Student: How does a small helical binder grip a site that mixes greasy side chains with charges and exposed backbone? The target is a PPOX class putative F420-dependent enzyme from Actinomycetota.

Its sequence is: MLPNLDDAARARAETRLRDEHEVWITTVRSDGQPQSSPVGFLWDGHSVLIVSQPGSRKVRNLRENPRVALHLEVDRAGDGGDGGILTLEGVATVDPDPIGEREAAAYADKYEEEMRSAELTPEALFADYSAVIRVRPTRVRAY

The starting 64-residue minibinder is: SLEKAMEGMTKAEKIKEIKKVISNNKFKVLLLGGKPDSEANMKAIASLYRQIADLYEMKREVAA

Co-folded model of the target and the binder:
């Protein structure tokens, strides 16, 4: 459940997290330098699942500092009664276990059209993007 | 080329194909974002966003 929002704002934010395909994740190097990149993600009602290649900078950063920020694209077409800005702060872990079967299916369902068009199977994706990152939101800002 | 692949399609079919290519390019951006940082990967991301912009223009022209 997303913290620090009233029921209506939480419902709008959760809808965006379910439906939208791109999030920018910011992680921090050991020397304090923030770094950001665009990634796919899956919201399960409690946490944000991100998959990455094990050699990515974000994976290395998270081993030293679990603090992250996430932000979505500004939703200019929305009519949800706010400015369309959604940011999250959270604590991330790199899961030592591979992605679970139900999560993999849900992720593949979310990106089904894109994966089909790219002729990319879920098995091939998760074999390559095998680092599983789980972000628990600790603060959400919606404007 | 996408134009060649769309030969013989109706307007509605062309719009659907352009949307598929846009979605695929957006997905490539996300895959690159999950890779190790490099100047080459960031340049590839920038190139994909430019292609996406061109594809939106093409879609608008087909729809007109």
């Amino acid at each position: 459940m997303l913290p620090n929002l009233d029921d209506a704002a939480r419902a709008r934010a959760e809808t965006r997290l379910r439906d939208e395909h791109e999030v920018w994740i910011t992680t921090v190097r050991s020397d304090g330098q923030p770094q950001s990149s665009p990634v796919g993600f899956l919201w399960d009602g409690h946490s944000v699942l991100i998959v990455s290649q094990p050699g990515s900078r974000k994976v290395r950063n998270l081993r030293e500092n679990p603090r992250v920020a996430l932000h979505l694209e500004v939703d200019r077409a929305g009519d949800g009664g706010d400015g369309g800005i959604l940011t999250l702060e959270g604590v991330a872990t790199v899961d030592p276990d591979p992605i679970g079967e139900r999560e993999a299916a849900a992720y593949a369902d979310k990106y089904e059209e894109e994966m089909r068009s790219a002729e990319l199977t879920p098995e091939a994706l998760f074999a390559d993007y095998s680092a599983v990152i789980r972000v628990r939101p600790t603060r959400v800002r919606a404007y | 080329s996408l134009e060649k692949a769309m030969e013989g399609m109706t307007k509605a079919e062309k719009i659907k194909e352009i949307k598929k290519v846009i979605s695929n390019n957006k997905f490539k951006v996300l895959l690159l974002g999950g890779k190790p940082d490099s100047e080459a990967n960031m340049k590839a991301i920038a190139s994909l966003y430019r292609q996406i912009a061109d594809l939106y223009e093409m879609k608008r022209e087909v729809a007109a």

Tutor: It has to match both shape and polarity. Every structure and outcome here is predicted rather than measured.

Student: Take F27L/L32Y/G34E, in the binder's second helix. Phe27 rests against target Tyr111, Glu114, Met115 and Leu120, Leu32 grazes target Tyr129, and the Gly34 backbone hydrogen-bonds to target Ser52 and Gln53.

Tutor: This design comes out behind the start in the prediction, with no reliable placement. Lost aromatic packing or crowding at position 34 could be responsible, but the mutations aren't separated.

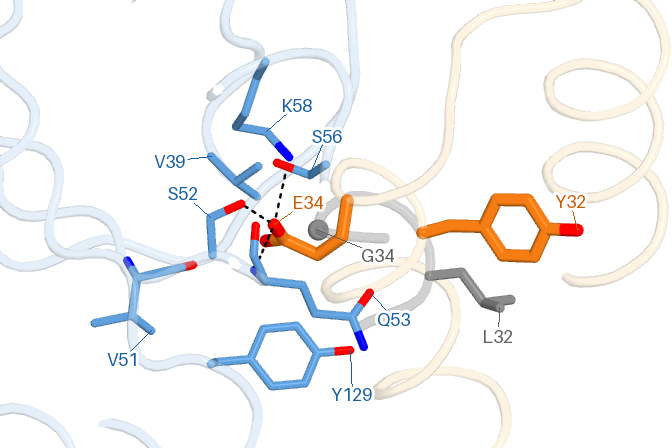
G34E and L32Y near target Ser52, Gln53 and Tyr129, with old side chains gray, new ones orange and target residues blue. These views use one predicted model apiece and draw its polar contacts as dashes; the text follows the consensus of the predictions, so the two can differ.

Student: What about F27Y/L30K/L31F? Besides altering Phe27, it replaces Leu30, which touches target Glu22, Pro38 and Val39, and Leu31, which touches target Leu120 and Tyr129.

Tutor: It is inferior to the start by the score, and its pose is uncertain. Burying a lysine may be costly, though either enlarged neighbor could also fit poorly.

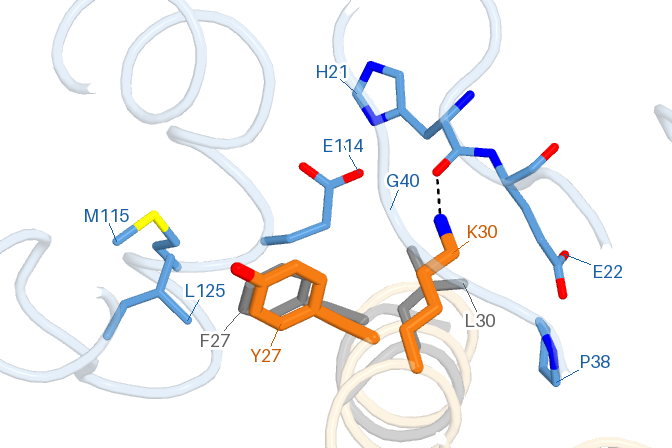
F27Y and L30K among target Glu22, Pro38, Glu114 and Met115.

Student: And K20R? Lys20, earlier in that helix, only brushes target Glu113 and Ser117.

Tutor: The modelled interface improves, making this the running best. Arg20 lies against Glu113 and hydrogen-bonds to Ser117, probably helped by the reach of its broad guanidinium group.

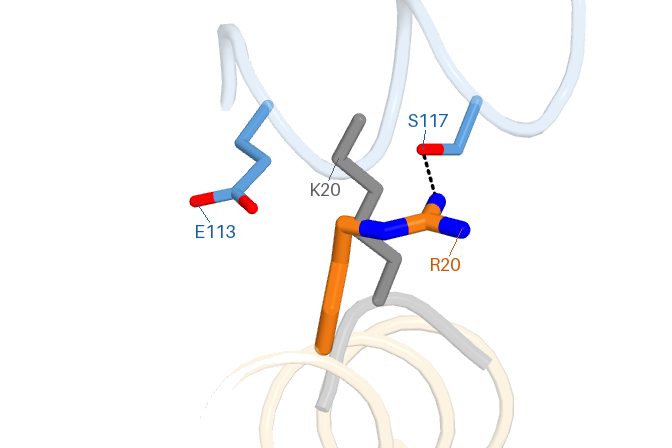
K20R beside target Glu113 and Ser117.

Student: With Arg20 kept, what does L32P do? Leu32 has just that faint contact with target Tyr129.

Tutor: The design falls far behind in the prediction and finds no dependable pose. Proline lacks a backbone amide hydrogen, so it likely distorts the helix that presents the neighboring contacts.

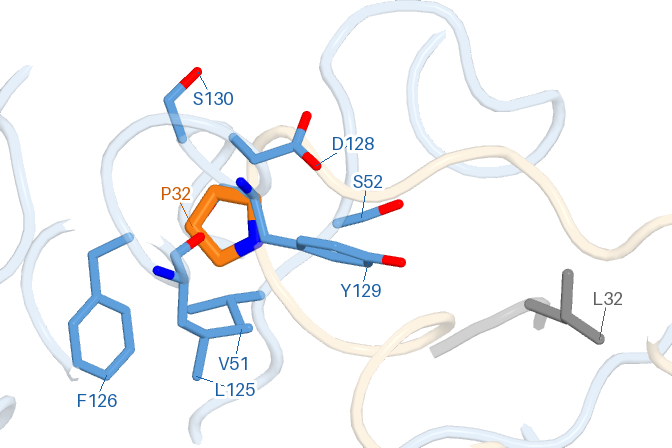
L32P laid onto the earlier design's pose, near target Leu125 and Tyr129.

Student: Y49F changes the binder's third helix, where Tyr49 skims target Glu22, Trp24 and Pro38.

Tutor: It is about level by the score and isn't kept. Phe49 makes no steady contact, suggesting a peripheral position. Elsewhere, binder Asn24 meets target Ser117 and binder Lys26 meets target Glu22, while Arg20 loses its hydrogen bond.

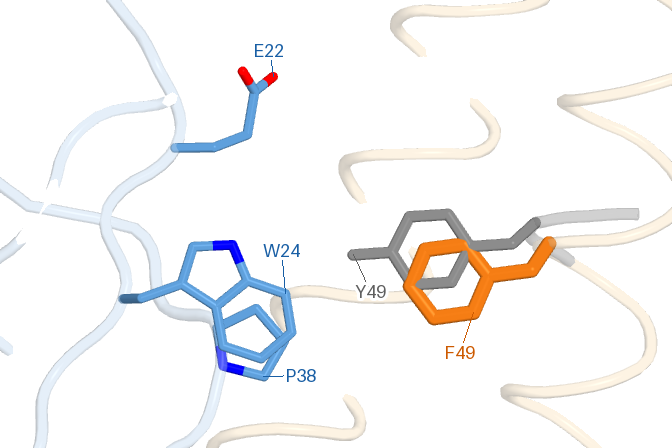
Y49F near target Glu22, Trp24 and Pro38.

Student: How about L31N? Leu31 nestles against target Leu120 and Tyr129, and its backbone hydrogen-bonds to that tyrosine.

Tutor: The modelled interface deteriorates sharply, leaving no trustworthy placement. Asparagine is short and polar, so this patch probably needs a nonpolar side chain to cover it.

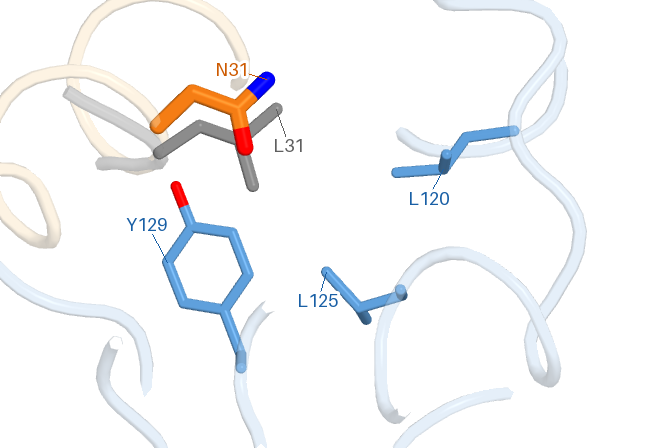
L31N beside target Leu120, Leu125 and Tyr129.

Student: And L32F, replacing the leucine that grazes target Tyr129?

Tutor: It comes out behind the running best in the prediction. Phe32 still hardly reaches Tyr129, and binder Lys35 loses its packing there. The extra bulk apparently buys nothing.

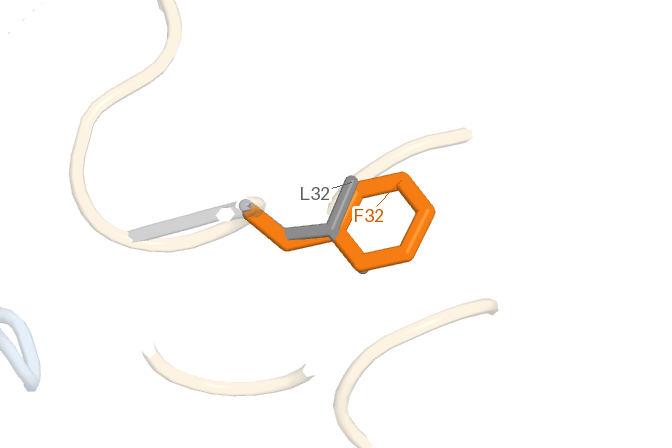
L32F, with no target residue close enough to be drawn.

Student: Consider L31V/G34L/Y49F. Leu31 covers target Leu120 and Tyr129, Gly34 bonds to target Ser52 and Gln53, and Tyr49 skims the area around target Trp24.

Tutor: It is far inferior by the score, without a credible pose. Y49F alone is neutral, so suspicion falls on valine's shorter reach, leucine's bulk at position 34, or both.

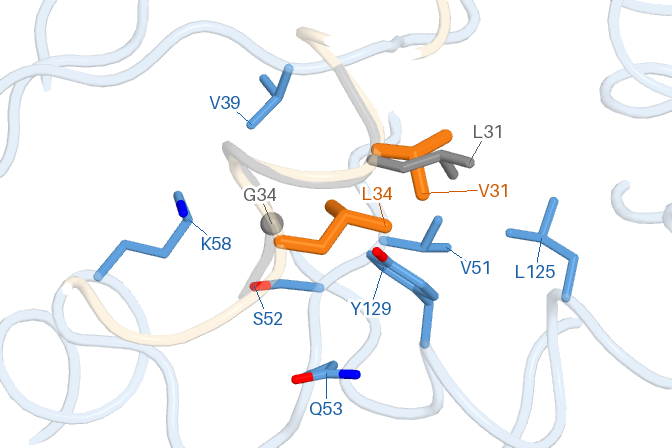
G34L and L31V laid onto the earlier design's pose, near target Ser52, Gln53 and Tyr129.

Student: What happens with V29F? Val29, in the second helix, leans on target Pro38.

Tutor: The prediction puts it far behind and cannot place it reliably. There may be no room for a ring at this position.

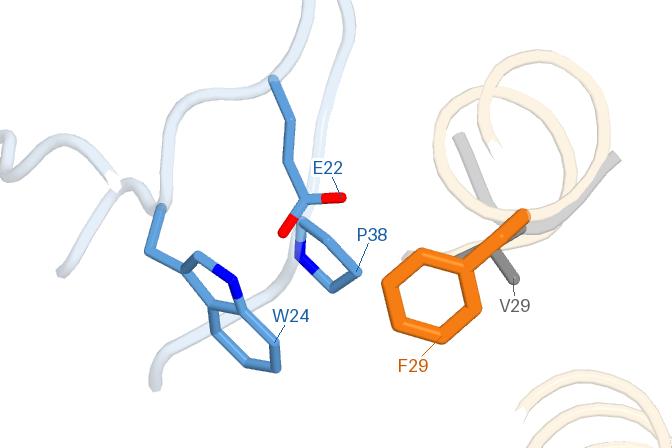
V29F laid onto the earlier design's pose, near target Glu22, Trp24 and Pro38.

Student: D37G alters the loop after that helix, where Asp37 lightly touches target Gln35 and Arg57.

Tutor: The design roughly ties by the score, so Asp37 stays. Gly37 brushes Arg57 and binder Phe27 gains target Ala118, while the Arg20 hydrogen bond and the Lys35 contact with target Tyr129 disappear. These shifts may cancel.

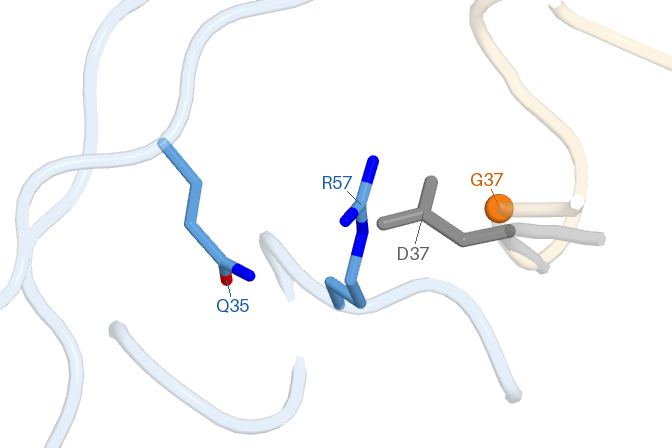
D37G near target Gln35 and Arg57.

Student: And G33F? Gly33, near the second helix's end, hydrogen-bonds through its backbone to target Lys58.

Tutor: The modelled interface improves greatly, and this becomes the running best. Phe33 keeps that bond and settles against target Ser37 and Pro38, probably covering surface that glycine leaves bare. Binder Asp37 gains a salt bridge to target Arg57, and binder Asn24 meets target Ser117, though Arg20 loses its hydrogen bond and Val29 its Pro38 contact.

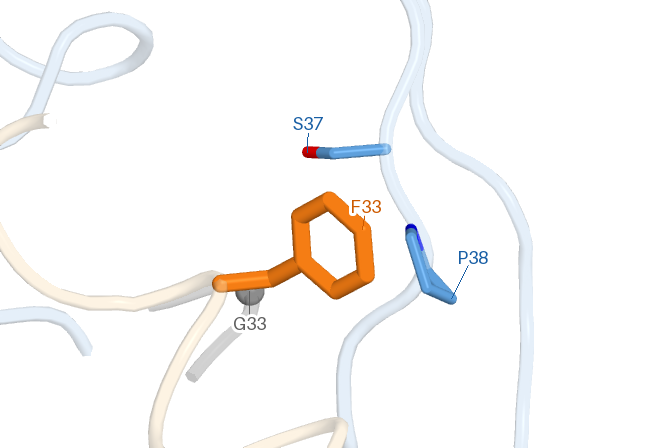
G33F beside target Ser37 and Pro38.

Student: On top of Arg20 and Phe33, what does N25L/L30F/G34A do? Asn25 has no steady target contact, Leu30 touches target Glu22, Pro38 and Val39, and Gly34 bonds to target Ser52 and Gln53.

Tutor: It comes out ahead in the prediction, and all three mutations carry forward. Phe30 keeps leucine's contacts and adds target His21 and Gly40. Ala34 retains the backbone bonds while pressing against target Ser52 and Tyr129, and Leu25 stays uninvolved. Binder Ser23 gains a hydrogen bond to target Glu114, and binder Lys26 a salt bridge to target Glu22, while Asn24 loses a hydrogen bond to target Ser117. Fuller packing is a plausible cause, but no single mutation can take the credit.

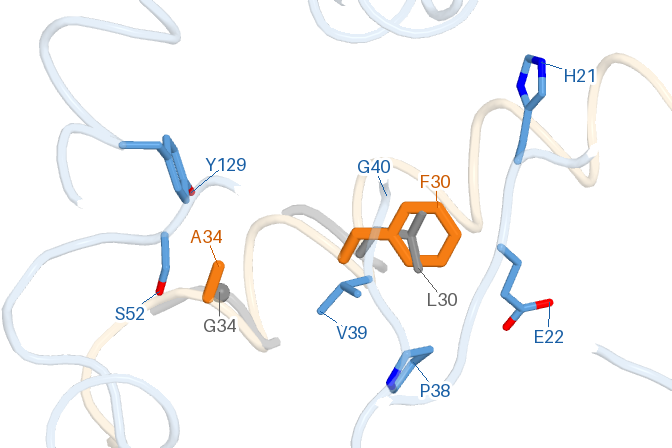
L30F and G34A among target His21, Pro38, Gly40, Ser52 and Tyr129.

Student: What of K28R? Lys28, in the same helix, rests on target Ala118.

Tutor: The prediction is essentially unchanged, and Lys28 stays. Arg28 instead hydrogen-bonds to the backbone of target Ser117, apparently an even trade.

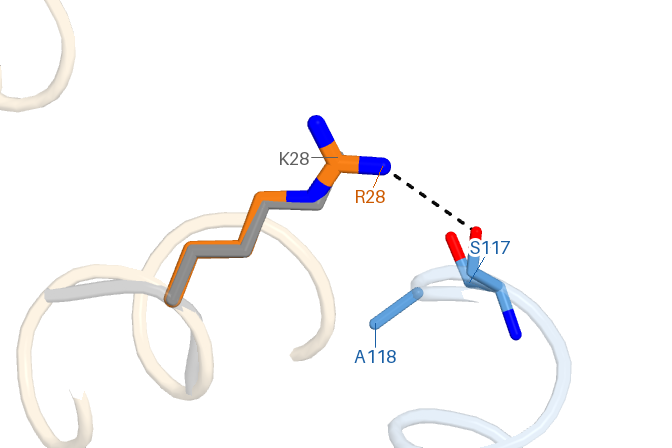
K28R beside target Ser117 and Ala118.

Student: And S23G/F30M/F33H? Ser23 bonds to target Glu114, Phe30 spans the patch around target His21 and Val39, and Phe33 covers target Ser37 and Pro38.

Tutor: It is about even by the score, so the running best stands. Gly23 scarcely touches Glu114, Met30 keeps all of the patch except His21, and His33 preserves phenylalanine's contacts. Binder Asn24 gains packing on target Glu113, while Lys26 loses its packing on target Glu22. Methionine and histidine seem to supply adequate shape.

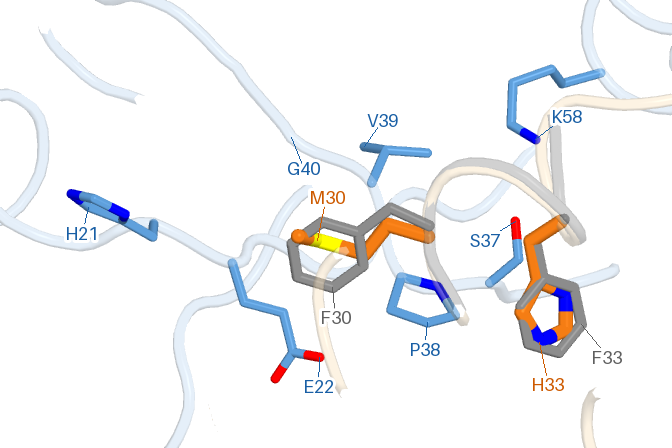
F30M and F33H among target His21, Glu22, Ser37, Pro38 and Lys58.

Student: How does K26R/F33L/Y49W fare? Lys26 forms salt bridges with target Glu22 and Glu73, Phe33 covers target Ser37 and Pro38, and Tyr49 grazes target Trp24 and Pro38.

Tutor: The modelled interface deteriorates. Arg26 pairs only with Glu22, Leu33 misses Ser37, and Trp49 makes no stable contact. Binder Phe30 also loses target His21 and Gly40, although Asp37 gains packing on target Arg57. The missing ring or lost salt bridge may matter, but neither is isolated.

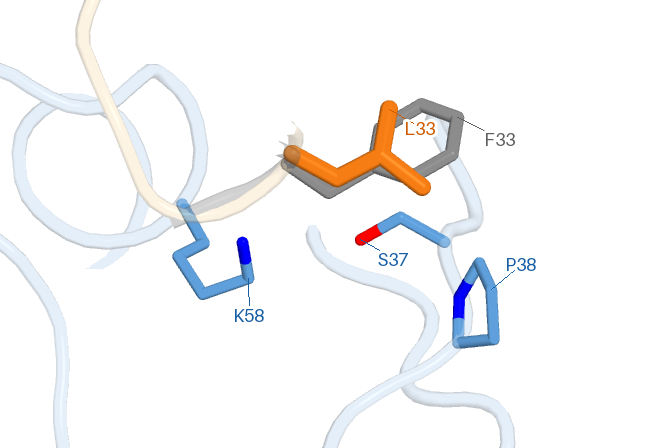
F33L beside target Ser37, Pro38 and Lys58.

Student: What about S23Y/F27K/L31E? Ser23 bonds to target Glu114, Phe27 lies against target Tyr111, Glu114 and Met115, and Leu31 against target Tyr129.

Tutor: It is far inferior to the running best by the score, with no convincing pose. Putting charges on these largely nonpolar patches is the likely problem, though Tyr23 could contribute.

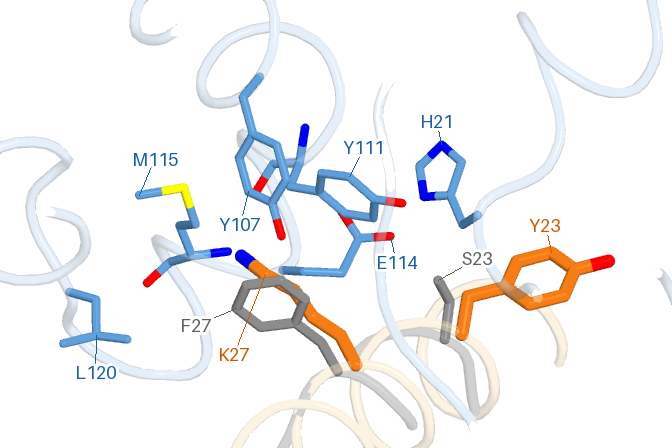
S23Y and F27K laid onto the earlier design's pose, near target Tyr111, Glu114 and Met115.

Student: Which design is best overall?

Tutor: The one carrying K20R/N25L/L30F/G33F/G34A, which comes out far ahead of the start in the prediction and has a confidently modelled interface.

Its sequence is: SLEKAMEGMTKAEKIKEIKRVISNLKFKVFLLFAKPDSEANMKAIASLYRQIADLYEMKREVAA

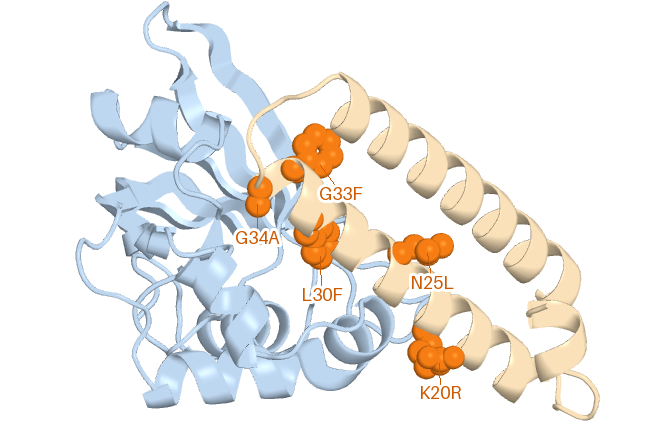
The whole final complex, with the target pale blue, the binder pale orange and side chains that differ from the start as orange spheres.

Student: So what does this target want from a binder?

Tutor: The predictions favor a helix with a nonpolar face: Phe27 against target Tyr111 and Met115, Leu31 against target Tyr129, and Phe30 and Phe33 around target Pro38. The ring at binder position 33 is the clearest single gain. Histidine there and methionine at 30 appear tolerable in combination. Position 34 seems to need a small residue, with its backbone bonded to target Ser52 and Gln53.

Around that face, the favored design pairs binder Arg20 with target Glu113, Lys26 with target Glu22 and Glu73, and Asp37 with target Arg57. The predictions argue against asparagine at binder position 31, phenylalanine at 29, and proline or phenylalanine at 32. Less certainly, because those mutations come in groups, they disfavor charges at 27, 30 or 31 and large side chains at 34.